Side-chain chemistry of a nanobody against a DUF1904 protein

The target is a DUF1904 family protein from Catenovulum. Its site is built mostly from loops, with a little helix, and mixes aromatic rings with charges of both signs.

Target sequence: MPHLRLYAVPEEAAVAASETLLPKLAEIVDCPLDYFTLQLVNSTFYSAGKKVCGEPYIDVHWFAREQAVQDKFAACVQEFFLPYFSGQDITCVFTTLEGKDYYENGVHY

Starting nanobody (VHH), 112 residues: EVQLVESGGGLVQAGGSLRLSCVASGIDRGLHLVAWYRQPPGNERDWVATIRGDRLYYADSVKGRFTVSRDNAKNTLYLQMNSLEPEDTATYYCWDEVDNIWGQGTLVTVSS

Predicted structure:
Amino acid sequence: MPHLRLYAVPEEAAVAASETLLPKLAEIVDCPLDYFTLQLVNSTFYSAGKKVCGEPYIDVHWFAREQAVQDKFAACVQEFFLPYFSGQDITCVFTTLEGKDYYENGVHY
Amino acid sequence: EVQLVESGGGLVQAGGSLRLSCVASGIDRGLHLVAWYRQPPGNERDWVATIRGDRLYYADSVKGRFTVSRDNAKNTLYLQMNSLEPEDTATYYCWDEVDNIWGQGTLVTVSS
């Protein structure tokens, strides 16, 4: 059940990700594409009292898999976004969901 | 500790039917995100069907032939397989995504 949030990513990259990245990730996880959600999160970055340009940040919330699957997932994300960002670091972070903390229609998993 | 045990596999002629069961132990939360996978001989494990909350999902290769269901009072996941084809020959596994737990599998062989 991967939920992806994209920060400091151009909208055209988010649109393209929804068409080509998510299907590749669904193959890596071996699950239906409908498991995925993709959000573009508008955000403002600050450093030393000033607004700065943010670097791309991909936040993945999921029910965890083996490290090898997670590594393939992260590599696929990196490969996809790299052409959109010259010389910037791309950050991909995974947050493990717990069934007792994940509610859908008022009922936890 | 959560454990999943599949049963109901066997030898069946093409066009036949089988019902697989997966009994979960050590679960107090119910089966809310559970799936069937299969591994054909000499091939990788493939997704078959999923229950997500009240939603049901099927691989294209099994739509209309297979039905996934559950009985949370018995902590049991079911796979009803109809109109079986030789290509359905595989070891069938159940999976609980919430805790990432797999069963040990039950073999289904479909003869022509």
């Amino acid at each position: 059940m991967p939920h992806l949030r994209l920060y400091a990513v151009p909208e055209e990259a988010a649109v393209a990700a929804s068409e080509t990245l998510l299907p590749k990730l669904a193959e890596i996880v071996d699950c239906p594409l409908d498991y995925f959600t993709l959000q573009l999160v508008n955000s403002t970055f600050y450093s030393a009292g000033k607004k700065v340009c943010g670097e791309p940040y991909i936040d993945v919330h999921w029910f965890a898999r083996e490290q090898a699957v997670q590594d393939k997932f992260a590599a696929c994300v990196q490969e996809f976004f790299l052409p959109y960002f010259s010389g910037q670091d791309i950050t991909c972070v995974f947050t493990t969901l717990e069934g007792k903390d994940y509610y859908e229609n008022g009922v936890h998993y | 500790e959560v454990q999943l045990v599949e049963s109901g596999g066997g030898l069946v002629q093409a066009g036949g039917s089988l019902r697989l069961s997966c009994v979960a132990s050590g679960i107090d939360r119910g089966l809310h995100l559970v799936a069937w996978y299969r591994q054909p001989p000499g091939n990788e494990r493939d997704w078959v069907a999923t229950i997500r909350g009240d939603r049901l999902y099927y691989a294209d290769s099994v739509k209309g032939r297979f039905t996934v269901s559950r009985d949370n009072a018995k902590n049991t996941l079911y796979l009803q397989m109809n109109s079986l084809e030789p290509e359905d020959t595989a070891t069938y596994y159940c999976w609980d995504e919430v805790d990432n737990i797999w069963g040990q599998g039950t073999l289904v062989t479909v003869s022509s």

Numbering runs sequentially along each chain, without an antibody scheme. At the outset, the binder's CDR1 loop lies against target Met1, Phe63 and Tyr109. CDR2 meets target Met1, Asp34, Tyr35 and Glu104, CDR3 reaches Met1, Phe63, Arg65 and Tyr109, and the framework touches Asp30 and Pro32.

Each round mutates the template, meaning the best binder design so far. All structures and shifts in binding here come from computation, with none measured in the laboratory.

1. What happens when the binder takes Leu33→Ile/Arg52→Ser? The pair is predicted to destabilize the complex, so the starting design remains the template. There, Leu33 rests against target Met1, Phe63 and Tyr109, while Arg52 touches Met1 and forms a salt bridge with Glu104. Isoleucine branches closer to the backbone and serine is far shorter than arginine, so packing may suffer, but the variant cannot be placed reliably enough to tell.

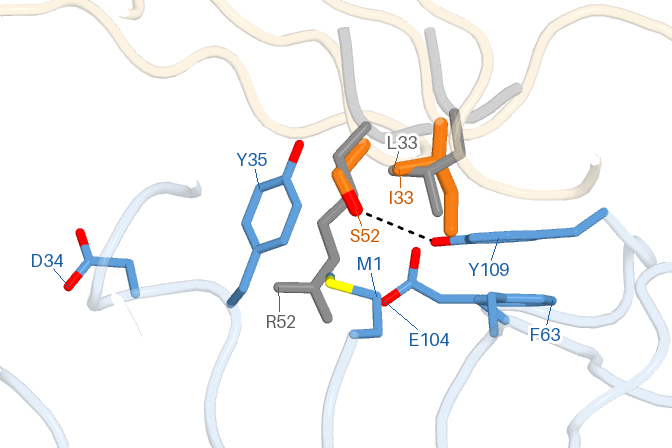
Leu33→Ile/Arg52→Ser, with old side chains in gray, new ones in orange and target residues, including Met1, Phe63, Glu104 and Tyr109, in blue. In every panel, a dashed line is a polar contact in that particular model; the description keeps to bonds found in a majority of the models.

2. How does Leu33→Trp/Val98→Thr fare? The complex is predicted to be less stable, and neither mutation is kept. Binder Leu33 and Val98 both offer nonpolar surface to target Phe63 and Tyr109. With no dependable model of the variant, we can only infer that tryptophan crowds these rings or that threonine's hydroxyl suits them poorly.

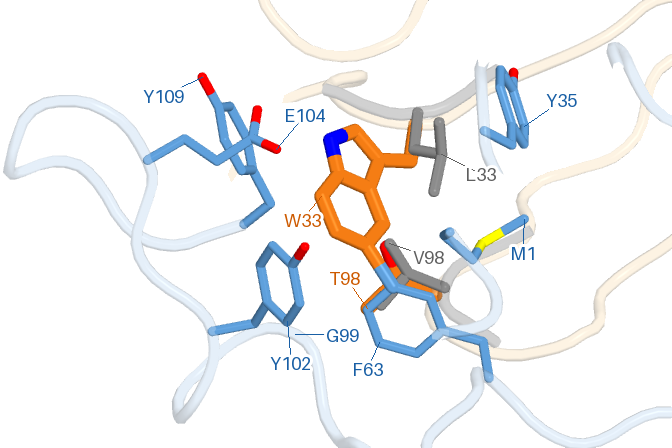
Leu33→Trp/Val98→Thr beside target Met1, Phe63 and Tyr109.

3. What about adding charges through Gly53→Asp/Tyr57→Lys? This is predicted to destabilize the complex, and the template stands. Binder Gly53 only grazes target Tyr109, and binder Tyr57 lies against target Asp34. Lysine might seem a natural partner for that aspartate, but it costs a broad ring, and replacing glycine may strain the loop. The variant's position is too uncertain to check either idea.

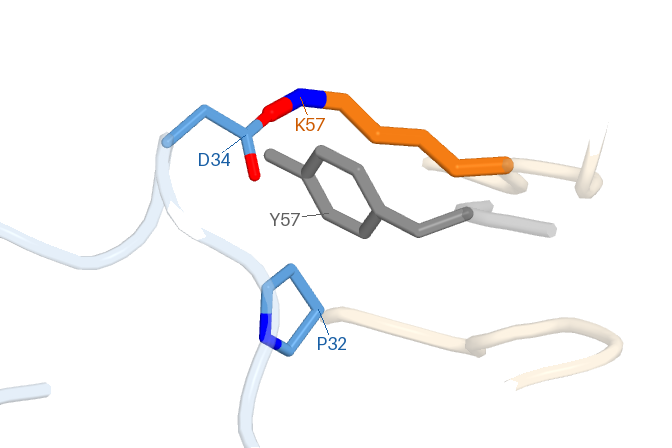
Tyr57→Lys with target Pro32 and Asp34.

4. What do the aromatic rings of Arg29→Tyr/Asn100→Tyr bring? They bring a predicted loss of stability and are set aside. Both positions are peripheral, with binder Arg29 brushing target Tyr109 and binder Asn100 just reaching target Ala64, Arg65 and Glu66. Such faint contacts do not explain the result, and no trustworthy arrangement emerges for the variant.

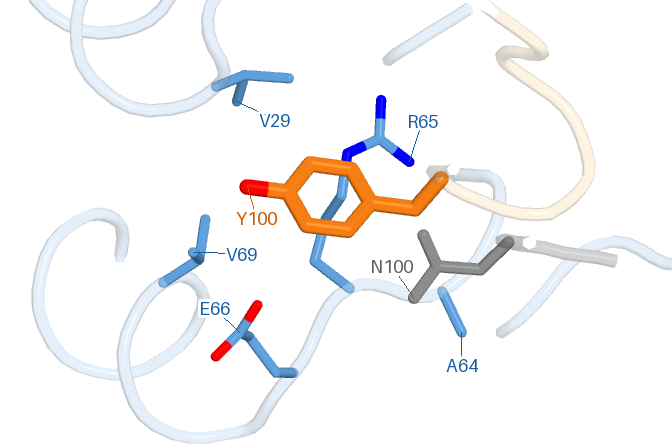
Asn100→Tyr near target Ala64, Arg65 and Glu66.

5. Where does Leu33→Phe/Glu97→Asp take us? It is predicted to destabilize the complex, so we keep the template. Binder Glu97 hydrogen-bonds to the backbone of target Met1, lies along Phe63 and Arg65, and pairs with Arg65's charge. Aspartate is a carbon shorter and may not reach as well, while phenylalanine may overfill leucine's place beside target Phe63 and Tyr109. The new contacts remain unresolved.

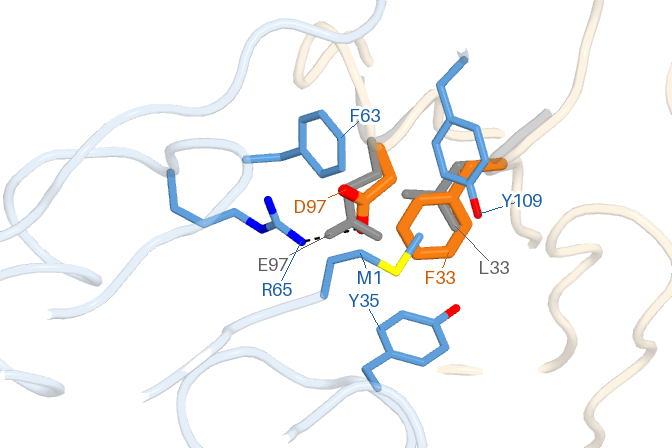
Leu33→Phe/Glu97→Asp among target Met1, Phe63, Arg65 and Tyr109.

6. How does CDR3 respond to Glu97→Trp/Val98→Phe? The prediction is a destabilized complex, and the pair is dropped. Tryptophan cannot reproduce glutamate's salt bridge to target Arg65, and phenylalanine needs more room than valine against target Phe63 and Tyr109. Lost charge or added bulk could be responsible, though the model settles on no clear binding geometry.

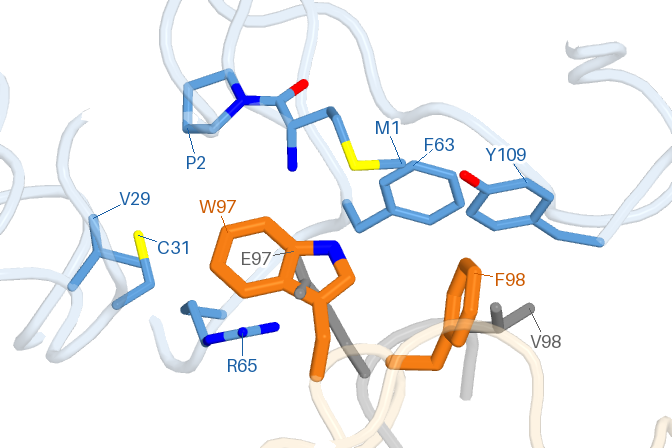
Glu97→Trp/Val98→Phe with target Met1, Phe63, Arg65 and Tyr109.

7. What would you expect from Arg52→Ser/Asn100→Trp? Together they are predicted to destabilize the complex, leaving the template unchanged. Serine probably gives up arginine's contacts with target Met1 and Glu104, and tryptophan puts a large ring where asparagine hardly meets the target. The variant has no reliable placement, and since serine again arrives with another mutation, we cannot blame it alone.

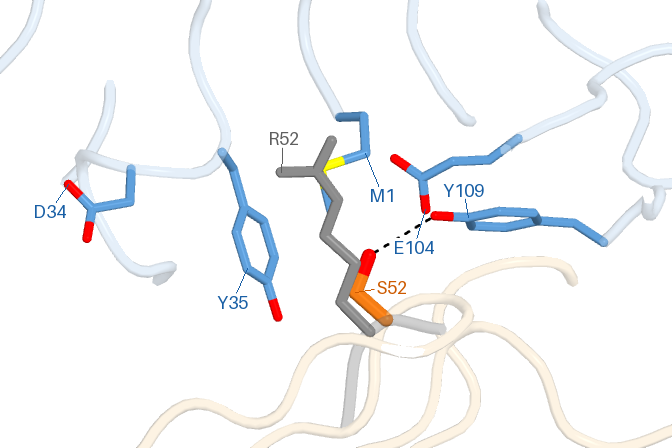
Arg52→Ser near target Met1, Tyr35 and Glu104.

8. What follows from the nonpolar pair Glu97→Leu/Asn100→Ile? Predicted stability falls, and neither is carried forward. Leucine could mimic the way glutamate's carbon chain lies against target Phe63, but it can neither hydrogen-bond to Met1 nor balance Arg65. Isoleucine may likewise suit the charged edge at target Arg65 and Glu66 poorly. Both are inferences, as the bound structure is uncertain.

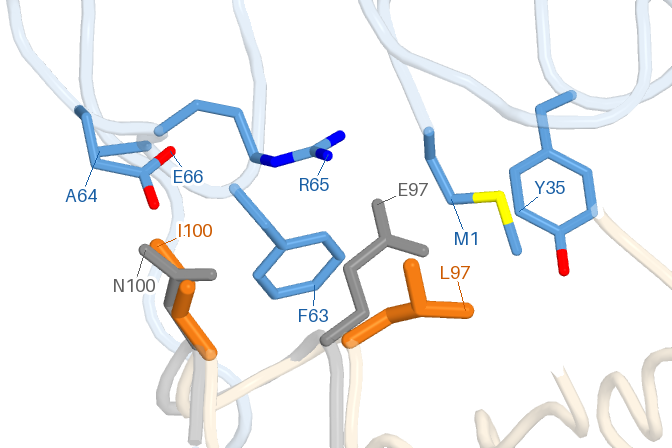
Glu97→Leu/Asn100→Ile beside target Met1, Phe63, Arg65 and Glu66.

9. How about His32→Met/Arg52→Ile? This pair is predicted to stabilize the complex and becomes the template. Binder Met32 leans on target Tyr109, as histidine does. Ile52 gives up the salt bridge to target Glu104 but keeps Met1 and adds Tyr35. Nearby, the backbone of binder Gly53 gains a hydrogen bond to target Tyr109, and binder Glu97 comes against target Tyr35. Nonpolar packing may be worth more here than the lost charge pair, although this round cannot separate the mutations.

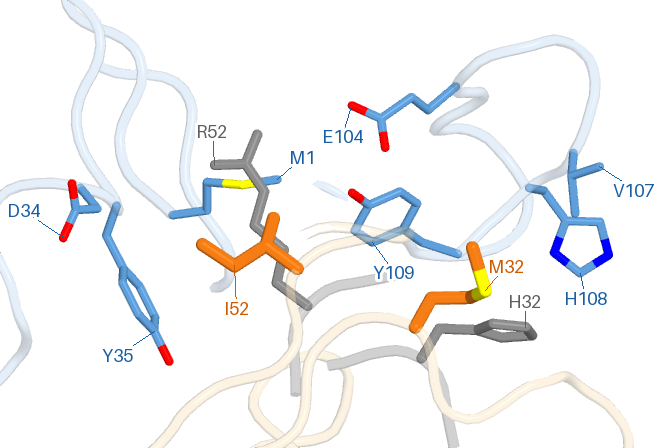
His32→Met/Arg52→Ile with target Met1, Tyr35, Glu104 and Tyr109.

10. What does Ile52→Tyr/Arg55→Phe do in CDR2? It is predicted to destabilize the complex greatly and is discarded. Tyrosine may be too large for isoleucine's place against target Met1 and Tyr35, and phenylalanine removes the remaining salt bridge to target Glu104, supplied by binder Arg55. Without a credible structure for the variant, either explanation stays open.

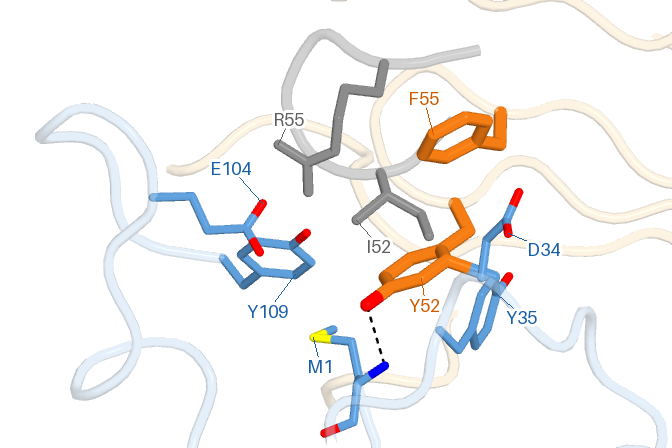
Ile52→Tyr/Arg55→Phe near target Met1, Tyr35 and Glu104.

11. And the single mutation Trp95→Tyr? It is predicted to destabilize the complex, so the template holds. Like tryptophan, tyrosine lies against target Arg65, and it even adds a hydrogen bond there. However, binder Gly53 loses its hydrogen bond to target Tyr109, and binder Glu97 loses its bond to the backbone of target Met1. The losses elsewhere plausibly outweigh the local gain.

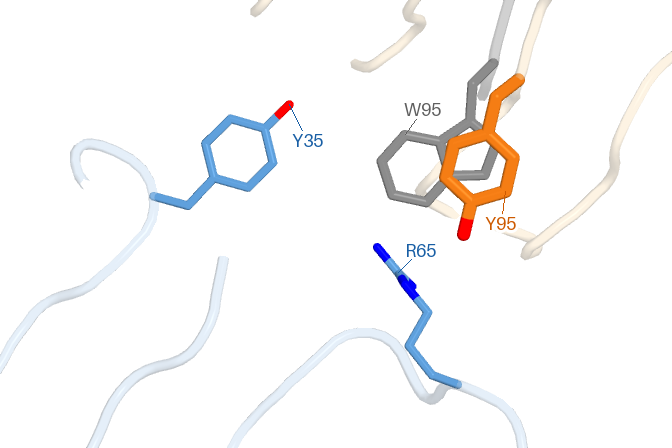
Trp95→Tyr beside target Tyr35 and Arg65.

12. What comes of Thr50→Trp? It is predicted to stabilize the complex greatly and joins the template. Threonine touches target Tyr35 and hydrogen-bonds to it, whereas tryptophan forgoes the bond and spreads across Cys31, Pro32 and Tyr35. Binder Trp47 also gains contact with target Asp30 and Cys31. There are costs: binder Asp46 approaches the like-charged target Asp30, binder Glu97 loses its bond to Met1 and its packing against Tyr35, and binder Val98 leaves Phe63. Broad coverage of this stretch of the target appears to more than repay them.

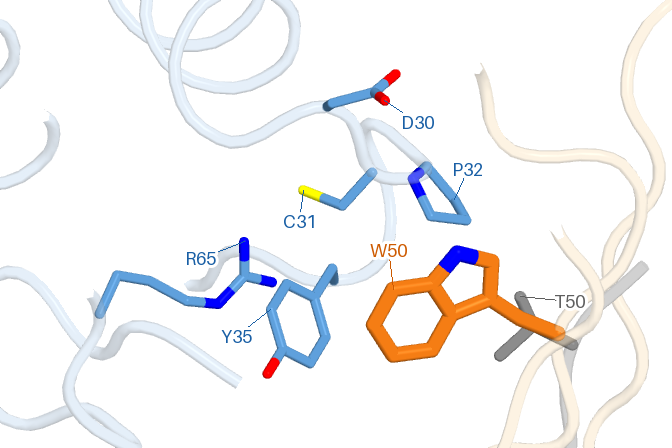
Thr50→Trp with target Asp30, Cys31, Pro32 and Tyr35.

13. How does this template take Leu33→Thr/Arg55→Asp? A large destabilization is predicted, and both mutations are dropped. Threonine offers less nonpolar surface than leucine to target Phe63 and Tyr109, while aspartate puts a negative charge where arginine pairs with target Glu104. Poorer packing and repulsion are reasonable suspects, but the variant's own contacts cannot be established.

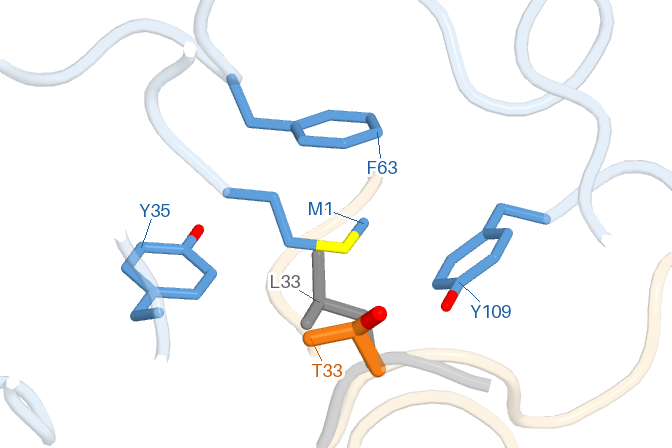
Leu33→Thr, with the variant laid onto the earlier design's pose, near target Met1, Tyr35, Phe63 and Tyr109.

14. What is the effect of Glu97→Phe alone? The complex is predicted to be far less stable, so glutamate stays. In the template it hydrogen-bonds to target Tyr35, touches Phe63 and forms a salt bridge with Arg65. Phenylalanine nestles among target Val29, Cys31, Tyr35, Phe63 and Arg65, with a backbone hydrogen bond to Arg65, and binder Leu33, Tyr37 and Val98 gain contacts too. Yet the salt bridge is gone, and binder Trp47 lifts away from target Asp30, Cys31 and Pro32. The extra packing apparently cannot make up for these losses.

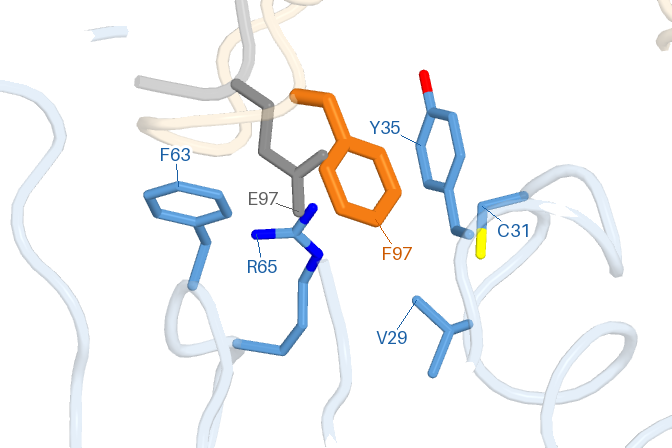
Glu97→Phe among target Val29, Cys31, Tyr35, Phe63 and Arg65.

15. What if a starting residue returns, through Met32→His? Predicted stability is essentially unchanged, and the template keeps methionine. Either side chain rests against target Tyr109. This suggests that the gain in round 9 owes more to Arg52→Ile, although the comparison now takes place with binder Trp50 present.

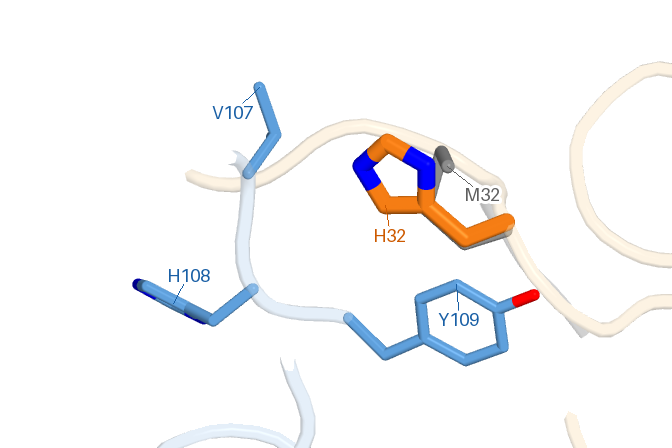
Met32→His beside target Val107, His108 and Tyr109.

16. Which way does Arg29→Ile/Val98→Tyr move things? It is predicted to destabilize the complex severely and is not retained. Binder Arg29 only skims target Tyr109, whereas binder Val98 sits against that ring. The variant cannot be positioned with confidence, but as in round 6, an aromatic side chain may be too bulky for valine's place.

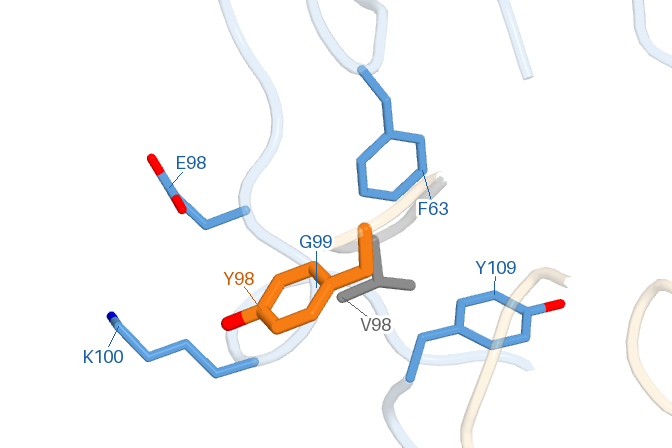
Val98→Tyr near target Phe63, Gly99 and Tyr109.

17. What, then, of Leu33→Met/Val98→Gly? Here too predicted stability drops sharply, and the template stands. Methionine preserves leucine's contacts with target Phe63 and Tyr109, but glycine makes no lasting contact. Binder Arg29 and Ile52 now lean on target Tyr109 and binder Arg55 hydrogen-bonds to it, while binder Gly53 loses its bond there. Removing valine may unsettle the fit around this ring, though methionine could contribute.

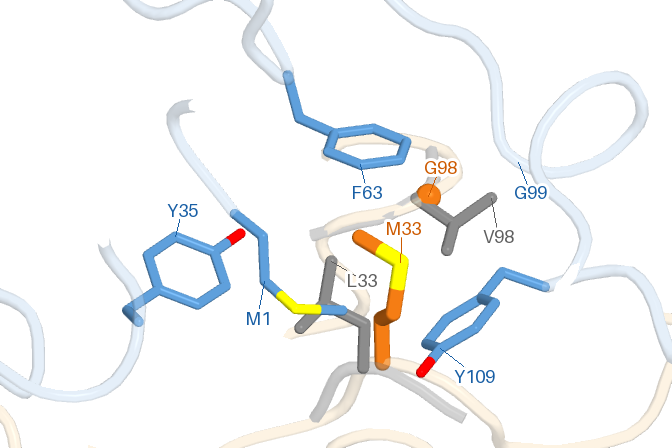
Leu33→Met/Val98→Gly with target Phe63, Gly99 and Tyr109.

18. What results from Ile52→Val/Trp95→Tyr? The combination is predicted to stabilize the complex and becomes the template. Valine keeps isoleucine's contacts with target Met1 and Tyr35, and tyrosine stays against target Arg65 while adding a hydrogen bond. Binder Leu33 and Tyr57 now reach target Tyr35, and binder Glu97 regains its bond to the Met1 backbone, although binder Trp50 loses Cys31. Recall that Trp95→Tyr alone is unfavorable in round 11. The smaller valine, or the Trp50 acquired since, may let tyrosine fit differently, or valine may supply the gain itself.

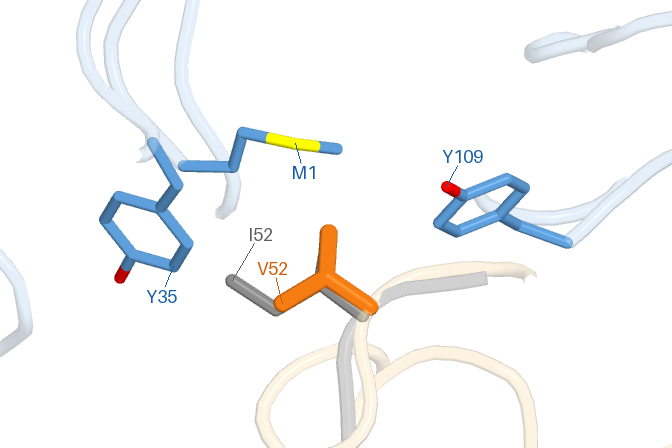
Ile52→Val beside target Met1, Tyr35 and Tyr109.

19. What does Tyr95→Leu do? It is predicted to destabilize the complex greatly, so tyrosine stays. Leucine has neither a flat ring to lay against target Arg65 nor a hydroxyl to hydrogen-bond with it. No convincing placement is found for the variant, but since tryptophan also serves here, an aromatic face toward the arginine's positive charge probably matters.

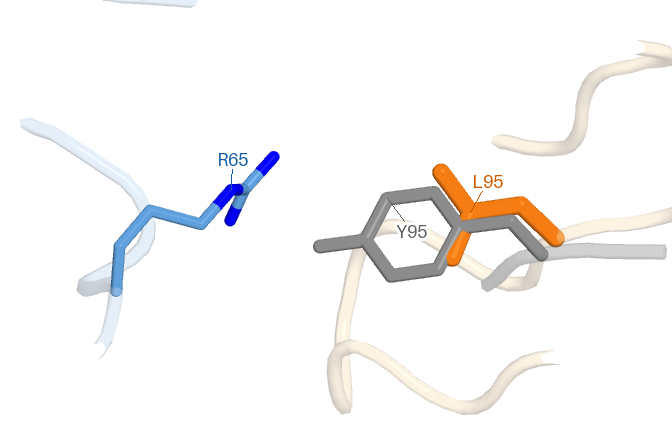
Tyr95→Leu with target Arg65.

The best design overall is the template from round 18, carrying His32→Met/Thr50→Trp/Arg52→Val/Trp95→Tyr. Its complex is predicted to be far more stable than the starting one, and its interface is modelled with confidence.

Final sequence: EVQLVESGGGLVQAGGSLRLSCVASGIDRGLMLVAWYRQPPGNERDWVAWIVGDRLYYADSVKGRFTVSRDNAKNTLYLQMNSLEPEDTATYYCYDEVDNIWGQGTLVTVSS

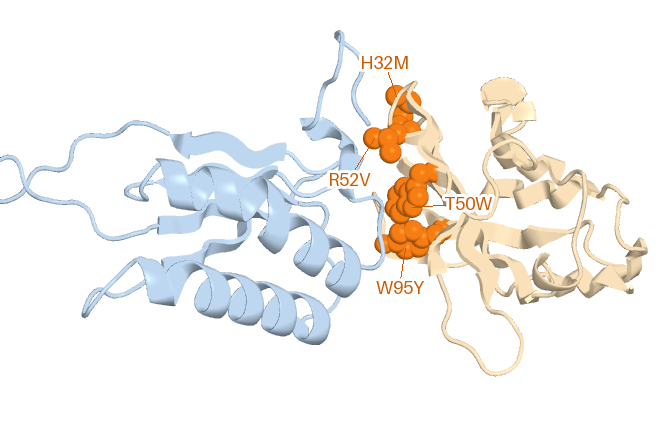
The whole final complex, with the target in pale blue, the binder in pale orange and side chains that differ from the start as orange spheres.

So what does this target want from a binder? In CDR2, the predictions favor tryptophan at position 50 over target Pro32 and Tyr35, the clearest gain from a single mutation, and a compact nonpolar residue at 52 against target Met1 and Tyr35. In CDR3, they favor meeting target Arg65 with glutamate at 97 and an aromatic ring at 95, where the choice between tyrosine and tryptophan may depend on the neighbors.

They also favor keeping binder Leu33 and Val98 against target Phe63 and Tyr109, Gly53 bonded to target Tyr109, Arg55 paired with target Glu104, and Tyr57 along target Pro32, Asp34 and Tyr35, though that evidence comes only from paired mutations. Binder Tyr37 and Trp47 complete the modelled interface along target Asp30 to Pro32, with Asn100 bonded to target Glu66, while position 32 accepts methionine or histidine.

The predictions argue against removing the charge at 97 or the ring at 95 and, more tentatively, against replacing Arg55 or reshaping the side chains at 33 and 98. Above all, they favor new contacts whose benefit survives whatever shifts they cause across the rest of the interface.